# Nanobody variants against a VOC domain-containing protein

A lone histidine sits among the aromatic strand residues of the site studied here, on a VOC domain-containing protein from Actinomycetota. Loops rich in glycine and aspartate complete the surface.

Target sequence: MAGEPSFFEIGVADPERGRAFYGALFGWTFEPGTTEGGGFALNTGGVPGGIHGGDPGATPYLFFRVDDLDAAAAQVRDLGGTVDEPADESGDSDESAARFGRFRLCRDDQGSPFGLHEPPRSG

Starting nanobody (VHH): EVQLVESGGGLVQPGRSLTLSCAASGFAFSEQEMGWYRQAPGKQRELVAAVDDGGTLYADSVKGRFTISRDNAKNSIYLQMNSLRPEDTALYYCAKNQFEPGGLLVDRWGQGTQVTVSS

In silico complex, binder last:
């Protein structure tokens, strides 16, 4: 399966306030996220998500499922889009990849943002 | 290769101002969340200000005194620090952030620039 929404992320200033707000509004459940300092993984009963702090909060991030992240990133570039690649110093988190899969932030050929998500493989 | 180079730090008296600069290279600057962090001796590194396409964010301790800005033509971010206090003494870092689920990682740090506010 490819192209369906498979993950979303909410950036906020304060993730504890975000947990309180969305928990009260929607009844989501929350687990610790991948980084210290207090984001959360979200269980919505449908598409999973995350919420993180330290973000000015423009719009939610939406990620679409792909079977092969590297191949999809190459295709985004071939179609005239851009892909944000991680720098080598802060790097990929093996814990995050195992729990949530792999992600890339992108823009289409007109500059609109979207994300790619390769879900984790079962062991 | 991602590079971030901070400048503008120094020794100043309380109540004075400084502007910090961070020149960035090696990535698509205009599409990237960037931030200023600081670390005082014996303390953890803390977010001071962040900027992305949607706006700006400030730590409560600096709101109304500090302003972050971005100049895409120069691939730079700035931190205007007004009404400096001794508590603002710290090593200030420019940072490039990266998404991870339920978290935001600093993907690259600059070397840091020292700000010392001495009464």
């Amino acid at each position: 399966m490819a192209g369906e929404p498979s993950f979303f992320e909410i950036g906020v200033a304060d993730p504890e306030r975000g947990r309180a707000f969305y928990g009260a509004l929607f009844g989501w459940t929350f687990e610790p996220g991948t980084t210290e300092g207090g984001g959360f993984a979200l269980n919505t009963g449908g598409v999973p998500g995350g919420i993180h702090g330290g973000d000015p909060g423009a719009t939610p991030y939406l990620f679409f499922r792909v079977d092969d992240l590297d191949a999809a990133a190459a295709q985004v570039r071939d179609l005239g889009g851009t892909v944000d690649e991680p720098a080598d110093e802060s790097g990929d988190s093996d814990e995050s990849a195992a729990r949530f899969g792999r992600f890339r932030l992108c823009r289409d050929d007109q500059g609109s943002p979207f994300g790619l998500h390769e879900p984790p493989r079962s062991g | 290769e991602v590079q971030l180079v901070e400048s503008g730090g120094g020794l100043v008296q309380p109540g004075r101002s400084l502007t910090l600069s961070c020149a960035a290279s090696g990535f698509a600057f205009s599409e990237q969340e960037m931030g200023w962090y600081r670390q005082a001796p014996g303390k953890q590194r803390e977010l001071v200000a962040a900027v992305d396409d949607g706006g700006t964010l400030y730590a409560d301790s600096v709101k109304g005194r500090f302003t972050i800005s971005r100049d895409n033509a120069k691939n730079s971010i700035y931190l205007q620090m007004n009404s400096l206090r001794p508590e603002d003494t710290a090593l200030y870092y420019c940072a490039k952030n990266q998404f991870e689920p339920g978290g935001l990682l600093v993907d690259r740090w600059g070397q840091g620039t020292q700000v010392t506010v001495s009464s």

All structures and binding outcomes below were computed, and none was measured. Residues are numbered sequentially along each chain, without an antibody scheme. Each design was made from, and compared with, the best one so far, called the parent. The first parent was the starting nanobody, which could not be placed reliably on the target.

## Design 1: D107A

D107A, in CDR3, was predicted to be harmful. It removed a carboxylate from the binder, but neither version had a dependable binding geometry, so contacts could not explain the decline. The parent was kept.

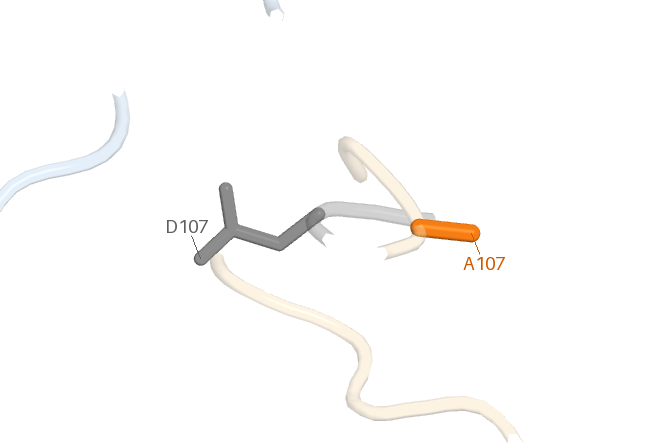
D107A, with the old binder laid onto the new pose, the old side chain gray and the new orange; target residues, elsewhere blue, are too distant to be drawn. Throughout, dashed lines are the polar contacts of just the one model drawn; some don't hold up in repeat predictions, and the text doesn't count them.

## Design 2: D52E+F99Y+G103K

Predicted affinity decreased with D52E+F99Y+G103K. These edits lengthened an acid in CDR2 and gave CDR3 a hydroxyl and a positive charge. The binder's placement remained uncertain, leaving no contacts to interpret, and the edits were dropped.

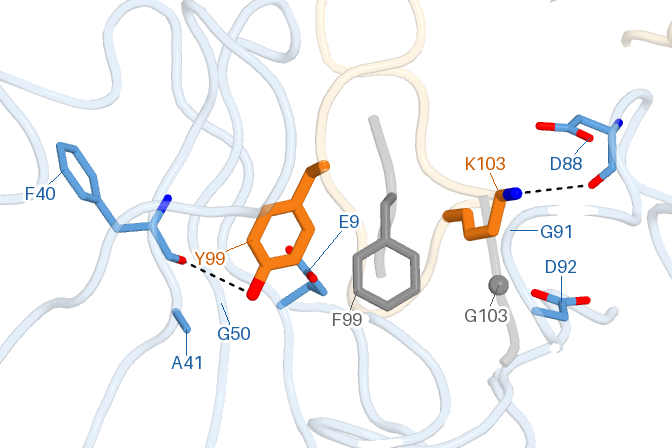
F99Y and G103K, with the old binder overlaid on the new pose, near target Glu9, Phe40, Asp88 and Asp92.

## Design 3: Q32S+P101M+D107A

Q32S+P101M+D107A was predicted to be harmful. A CDR1 side chain was shortened, while CDR3 lost a proline and an aspartate. With no trustworthy complex before or after, the cause was unclear, and the starting nanobody remained the parent.

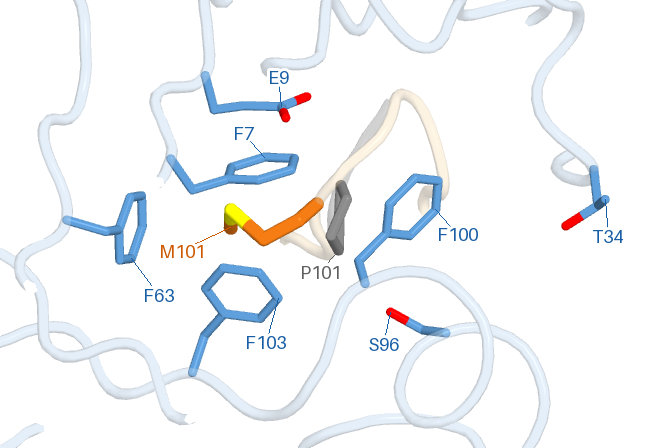
P101M beside target Phe7, Thr34, Phe100 and Phe103.

## Design 4: F99P

F99P, in CDR3, was predicted to be helpful. The binder now took up a well-defined position, with its Pro99 resting against His52, Tyr61 and Leu105 on the target's strands. Proline offers a compact nonpolar ring and restricts the backbone, so it may have fitted this patch more easily than phenylalanine or steadied the loop. This design became the parent.

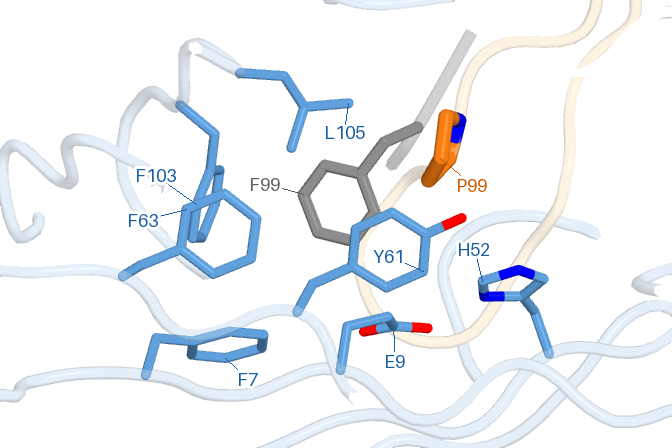
F99P among target His52, Tyr61, Phe63 and Leu105.

## Design 5: L57Y+Q98I+G102E

With L57Y+Q98I+G102E, predicted affinity decreased sharply. In the parent, CDR2 Leu57 lay against target Ala13, Gly54, Asp55 and Pro56, while CDR3 Gln98 only grazed target Asp84 and Pro86. The backbone of binder Gly102 hydrogen-bonded to target Glu9 and to the backbone of target Gly39.

The variant could no longer be placed reliably. A glutamate so close to target Glu9 could have brought both crowding and repulsion, although its effect was not isolated. None of the edits was kept.

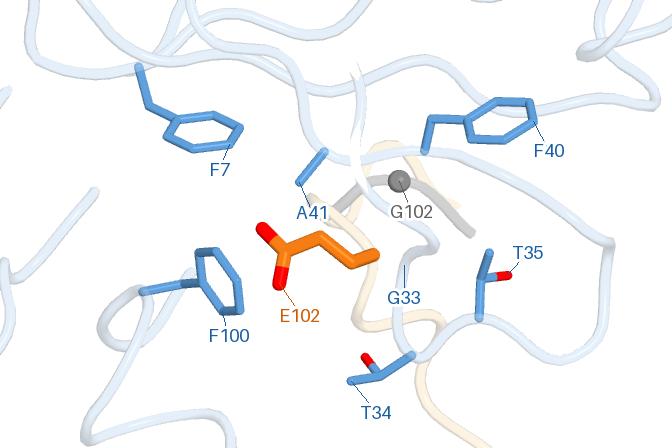
G102E with target Thr34, Thr35, Phe40 and Ala41.

## Design 6: S30Q+E31N+P99I

S30Q+E31N+P99I increased predicted affinity. In CDR1, Gln30 brushed target Arg107 as serine had, and Asn31 stayed against that arginine but gave up the glutamate's salt bridge. In CDR3, Ile99 kept contact with target His52 and Tyr61 and exchanged target Leu105 for Glu9. Binder Leu104 also lost its packing against target Gly54.

These contacts did not readily explain the gain, though they suggested that another aliphatic residue could serve at position 99. All three edits were carried forward.

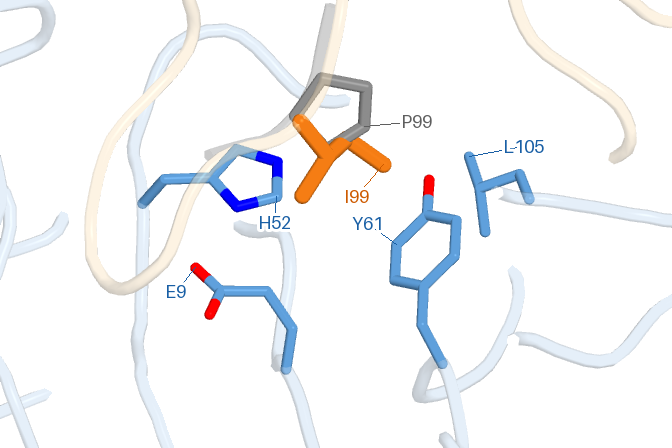
P99I next to target Glu9, His52, Tyr61 and Leu105.

## Design 7: G54I+E100H+G102N

G54I+E100H+G102N was predicted to be very harmful. CDR2 Gly54 had only skimmed target Ala58, and CDR3 Glu100 had made glancing contacts, including target Thr34 and Asp92. Binder Gly102 had been more firmly engaged, with backbone hydrogen bonds to target Glu9 and Thr34.

As in design 5, a set that replaced Gly102 left no credible complex. The loop may have had little room for a side chain there, but the other edits could also have contributed. The parent stood.

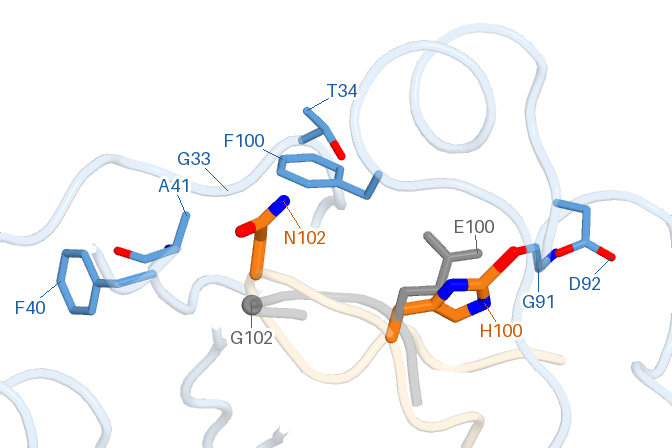
G102N and E100H near target Thr34, Phe40, Asp92 and Phe100.

## Design 8: E33L+D53G+I99P

A large increase in predicted affinity followed E33L+D53G+I99P. In CDR1, Leu33 preserved the packing against target Asp55 without the glutamate's like charge. In CDR2, Gly53 surrendered a salt bridge to target Arg107 and only lightly met target Ala58. Its neighbour Asp52, however, gained hydrogen bonds to the backbone of target Gly57 and Ala58, along with packing on Ala58. Binder Pro99 returned to target His52, Tyr61 and Leu105, while binder Arg108 lost its packing on target Ala87.

Reduced repulsion and a better-seated CDR2 were plausible reasons, but no single edit could be credited. This became the new parent.

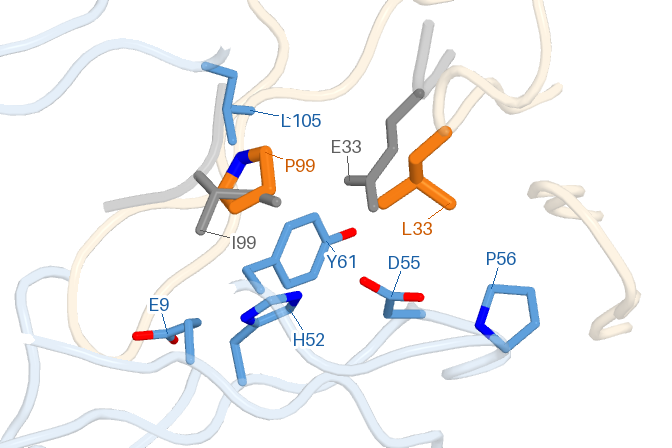
I99P and E33L with target His52, Asp55, Tyr61 and Leu105.

## Design 9: D52N+L57A+P101Y

D52N+L57A+P101Y greatly decreased predicted affinity. Binder Asp52 and Leu57 had held the target loop around Pro56. CDR3 Pro101 had nestled against target Phe7, Thr34, Phe100 and Phe103, with its backbone hydrogen-bonded to Thr34.

The variant had no reliable placement. Binder Asn52 removed a negative charge that had been near target Asp55, but any benefit was presumably outweighed by disturbing both CDRs at once. The edits were discarded.

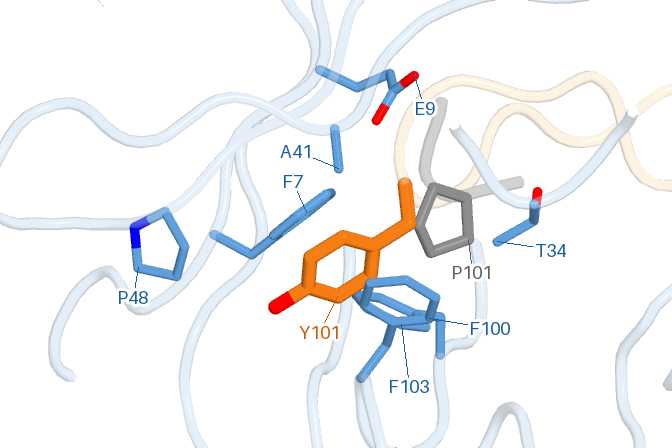
P101Y beside target Phe7, Thr34, Phe100 and Phe103.

## Design 10: N97Y+P101M+L105E

The CDR3 combination N97Y+P101M+L105E was predicted to be strongly harmful. Binder Asn97 had lacked a consistent partner, and binder Leu105 had just reached target Thr35 and Gly91. Afterwards the binding geometry was undefined. Losing binder Pro101 from the target's phenylalanine cluster was the likeliest cause, although the other edits might have reshaped the loop. The parent was unchanged.

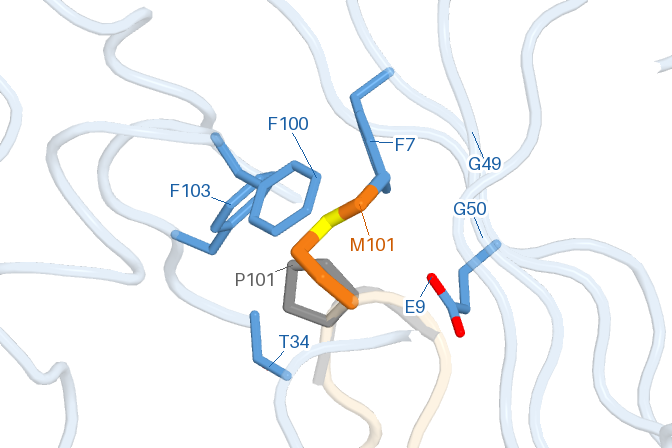
P101M near target Phe7, Glu9, Phe100 and Phe103.

## Design 11: E100S

Predicted affinity increased with E100S. In CDR3, Glu100 had lain against target Thr34 and Gly91, close to the like charge of target Asp92. Ser100 hydrogen-bonded to Thr34 instead. Nearby, the backbones of binder Gly102 and target Phe40 became hydrogen-bonded, and target Thr35 gained a hydrogen bond with the backbone of binder Leu104 and packing from binder Leu105.

A small, neutral side chain probably relieved repulsion and let CDR3 settle closer, even though binder Asp107 lost its packing on target Ala87. The edit was kept.

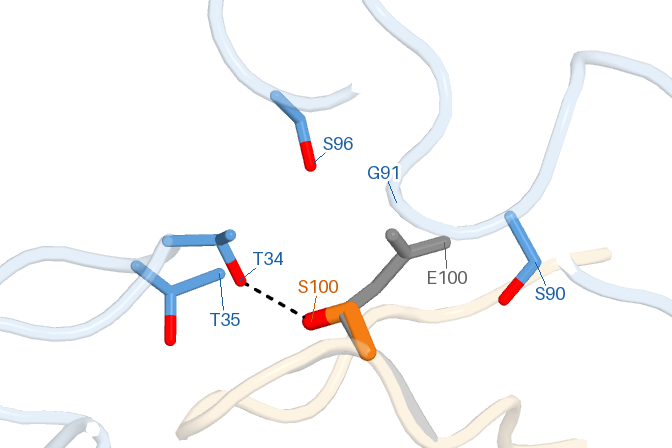
E100S with target Thr34, Thr35, Ser90 and Gly91.

## Design 12: L104F+L105R+R108H

L104F+L105R+R108H, all in CDR3, was predicted to be very harmful. Phe104 kept the leucine's contacts with target His52 and Gly54 and added target Gly53, but lost the backbone hydrogen bond to target Thr35. Binder Arg105 also left Thr35, forming hydrogen bonds to the backbone of target Ser90 and Gly91 and a salt bridge with target Asp92. Binder His108 remained marginal at target Ala87, and binder Ala28 lost its packing on target Arg107.

The new polar contacts apparently did not make up for the losses, perhaps chiefly those at Thr35. The parent was retained.

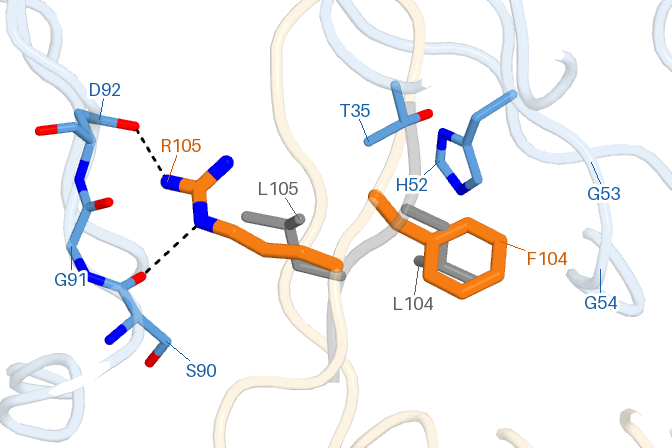
L104F and L105R among target Thr35, His52, Ser90 and Asp92.

## Design 13: D52S+P99N+D107S

D52S+P99N+D107S brought a steep decrease in predicted affinity. Binder Ser52 met target Gly54 and Asp55 instead of bonding to the backbone of Gly57 and Ala58. In CDR3, polar Asn99 found no lasting partner, and Ser107 lost the aspartate's hydrogen bond to the backbone of target Ala87.

The binder also shifted. Target Arg107 lost its packing with binder Ala28 and its hydrogen bond to the backbone of binder Gln30, and binder Leu57 left target Ala13. Weakening several anchors together probably allowed the movement. Nothing was carried forward.

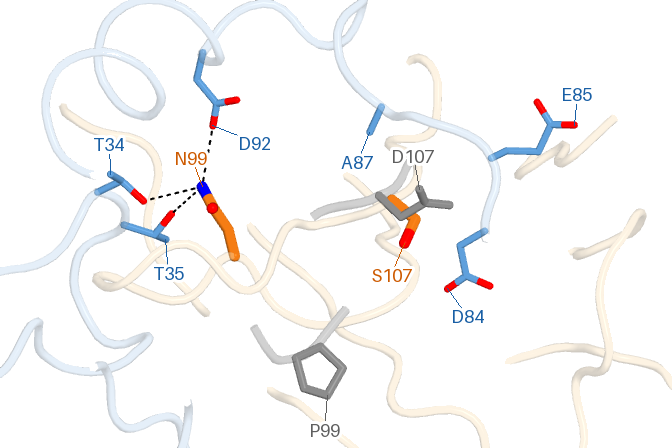
P99N and D107S, with the old binder superposed on the new pose, near target Thr34, Asp84, Glu85 and Ala87.

## Design 14: P101W

P101W was predicted to be strongly harmful. Binder Trp101 still touched target Phe7, Phe100 and Phe103 and kept the backbone pairing with target Thr34. However, it lost both the packing on Thr34 and the hydrogen bond to that side chain. Binder Pro99 lost target His52 and picked up Glu9, binder Leu104 lost its bond to target Thr35, and binder Leu105 gained target Gly91.

This lone edit suggested that hydrophobicity was not enough here, and that proline's small size or backbone restraint kept the neighbouring residues aligned. Pro101 stayed.

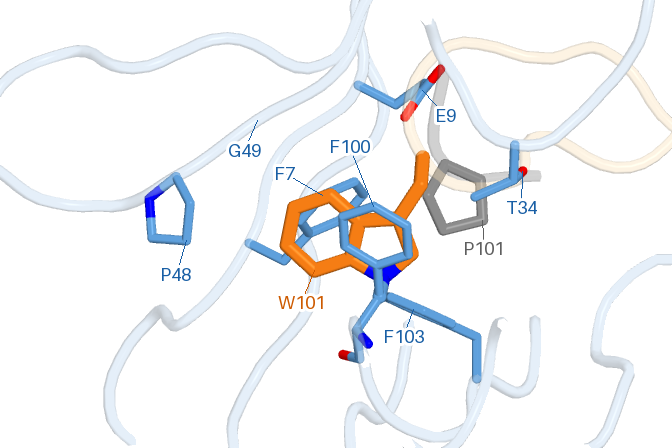
P101W against target Phe7, Thr34, Phe100 and Phe103.

## Design 15: P99F+P101Y+G102A

With P99F+P101Y+G102A, predicted affinity decreased greatly. Binder Phe99 added target Glu9 and Phe63 to the proline's contacts, while binder Tyr101 kept the phenylalanine cluster but lost target Thr34. Binder Ala102 still bonded to target Glu9, yet merely leaned on target Phe40 where glycine had paired with the backbone of Gly39 and Phe40. Farther away, binder Asp52 lost its bond to target Gly57 and its packing on Ala58, and binder Ala28 left target Arg107.

Extra bulk seemed to add packing at the expense of backbone hydrogen bonds. The parent was kept.

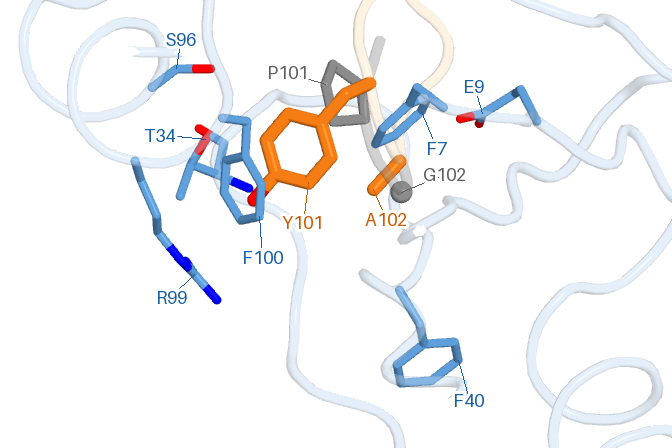
P101Y and G102A near target Phe7, Glu9, Thr34 and Phe40.

## The final design and what the target favors

Design 11 was the best overall, with predicted affinity far above that of the start. It carried S30Q+E31N+E33L+D53G+F99P+E100S.

Final sequence: EVQLVESGGGLVQPGRSLTLSCAASGFAFQNQLMGWYRQAPGKQRELVAAVDGGGTLYADSVKGRFTISRDNAKNSIYLQMNSLRPEDTALYYCAKNQPSPGGLLVDRWGQGTQVTVSS

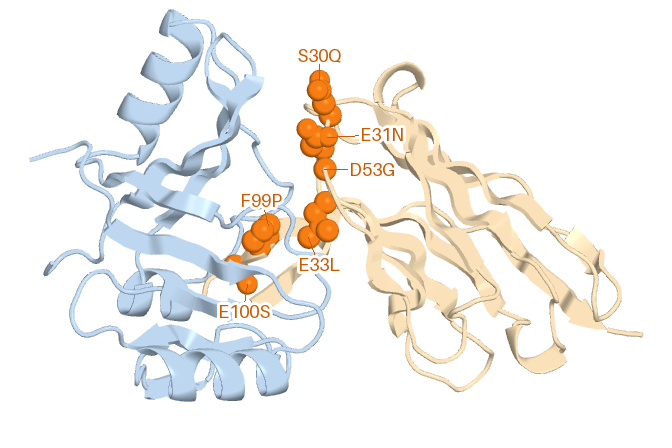
The final complex, with the target pale blue, the binder pale orange and side chains that differ from the start as orange spheres.

The predictions favored a compact CDR3 whose backbone could reach the target. Single edits supported proline at 99 against target His52, Tyr61 and Leu105, serine at 100 bonded to target Thr34, and proline at 101 against the phenylalanine cluster. Combined edits pointed, less directly, to glycine at 102 and to leucines at 104 and 105 beside target Thr35.

Around that core, the best model held the target's Pro56 loop with the binder's nonpolar Leu33 and Leu57 and with its Asp52, whose hydrogen bonds may have offset the nearby like charge. At the edges, binder Ala28 and Gln30 met target Arg107, binder Lys96 formed a salt bridge with target Asp84, and binder Asp107 bonded to the backbone of target Ala87.

The predictions disfavored aromatic bulk at binder positions 99 and 101, glutamate at 100 and possibly at 33, and every combination that replaced Gly102. They favored preserving close backbone hydrogen bonds over trading them for more packing or a new salt bridge.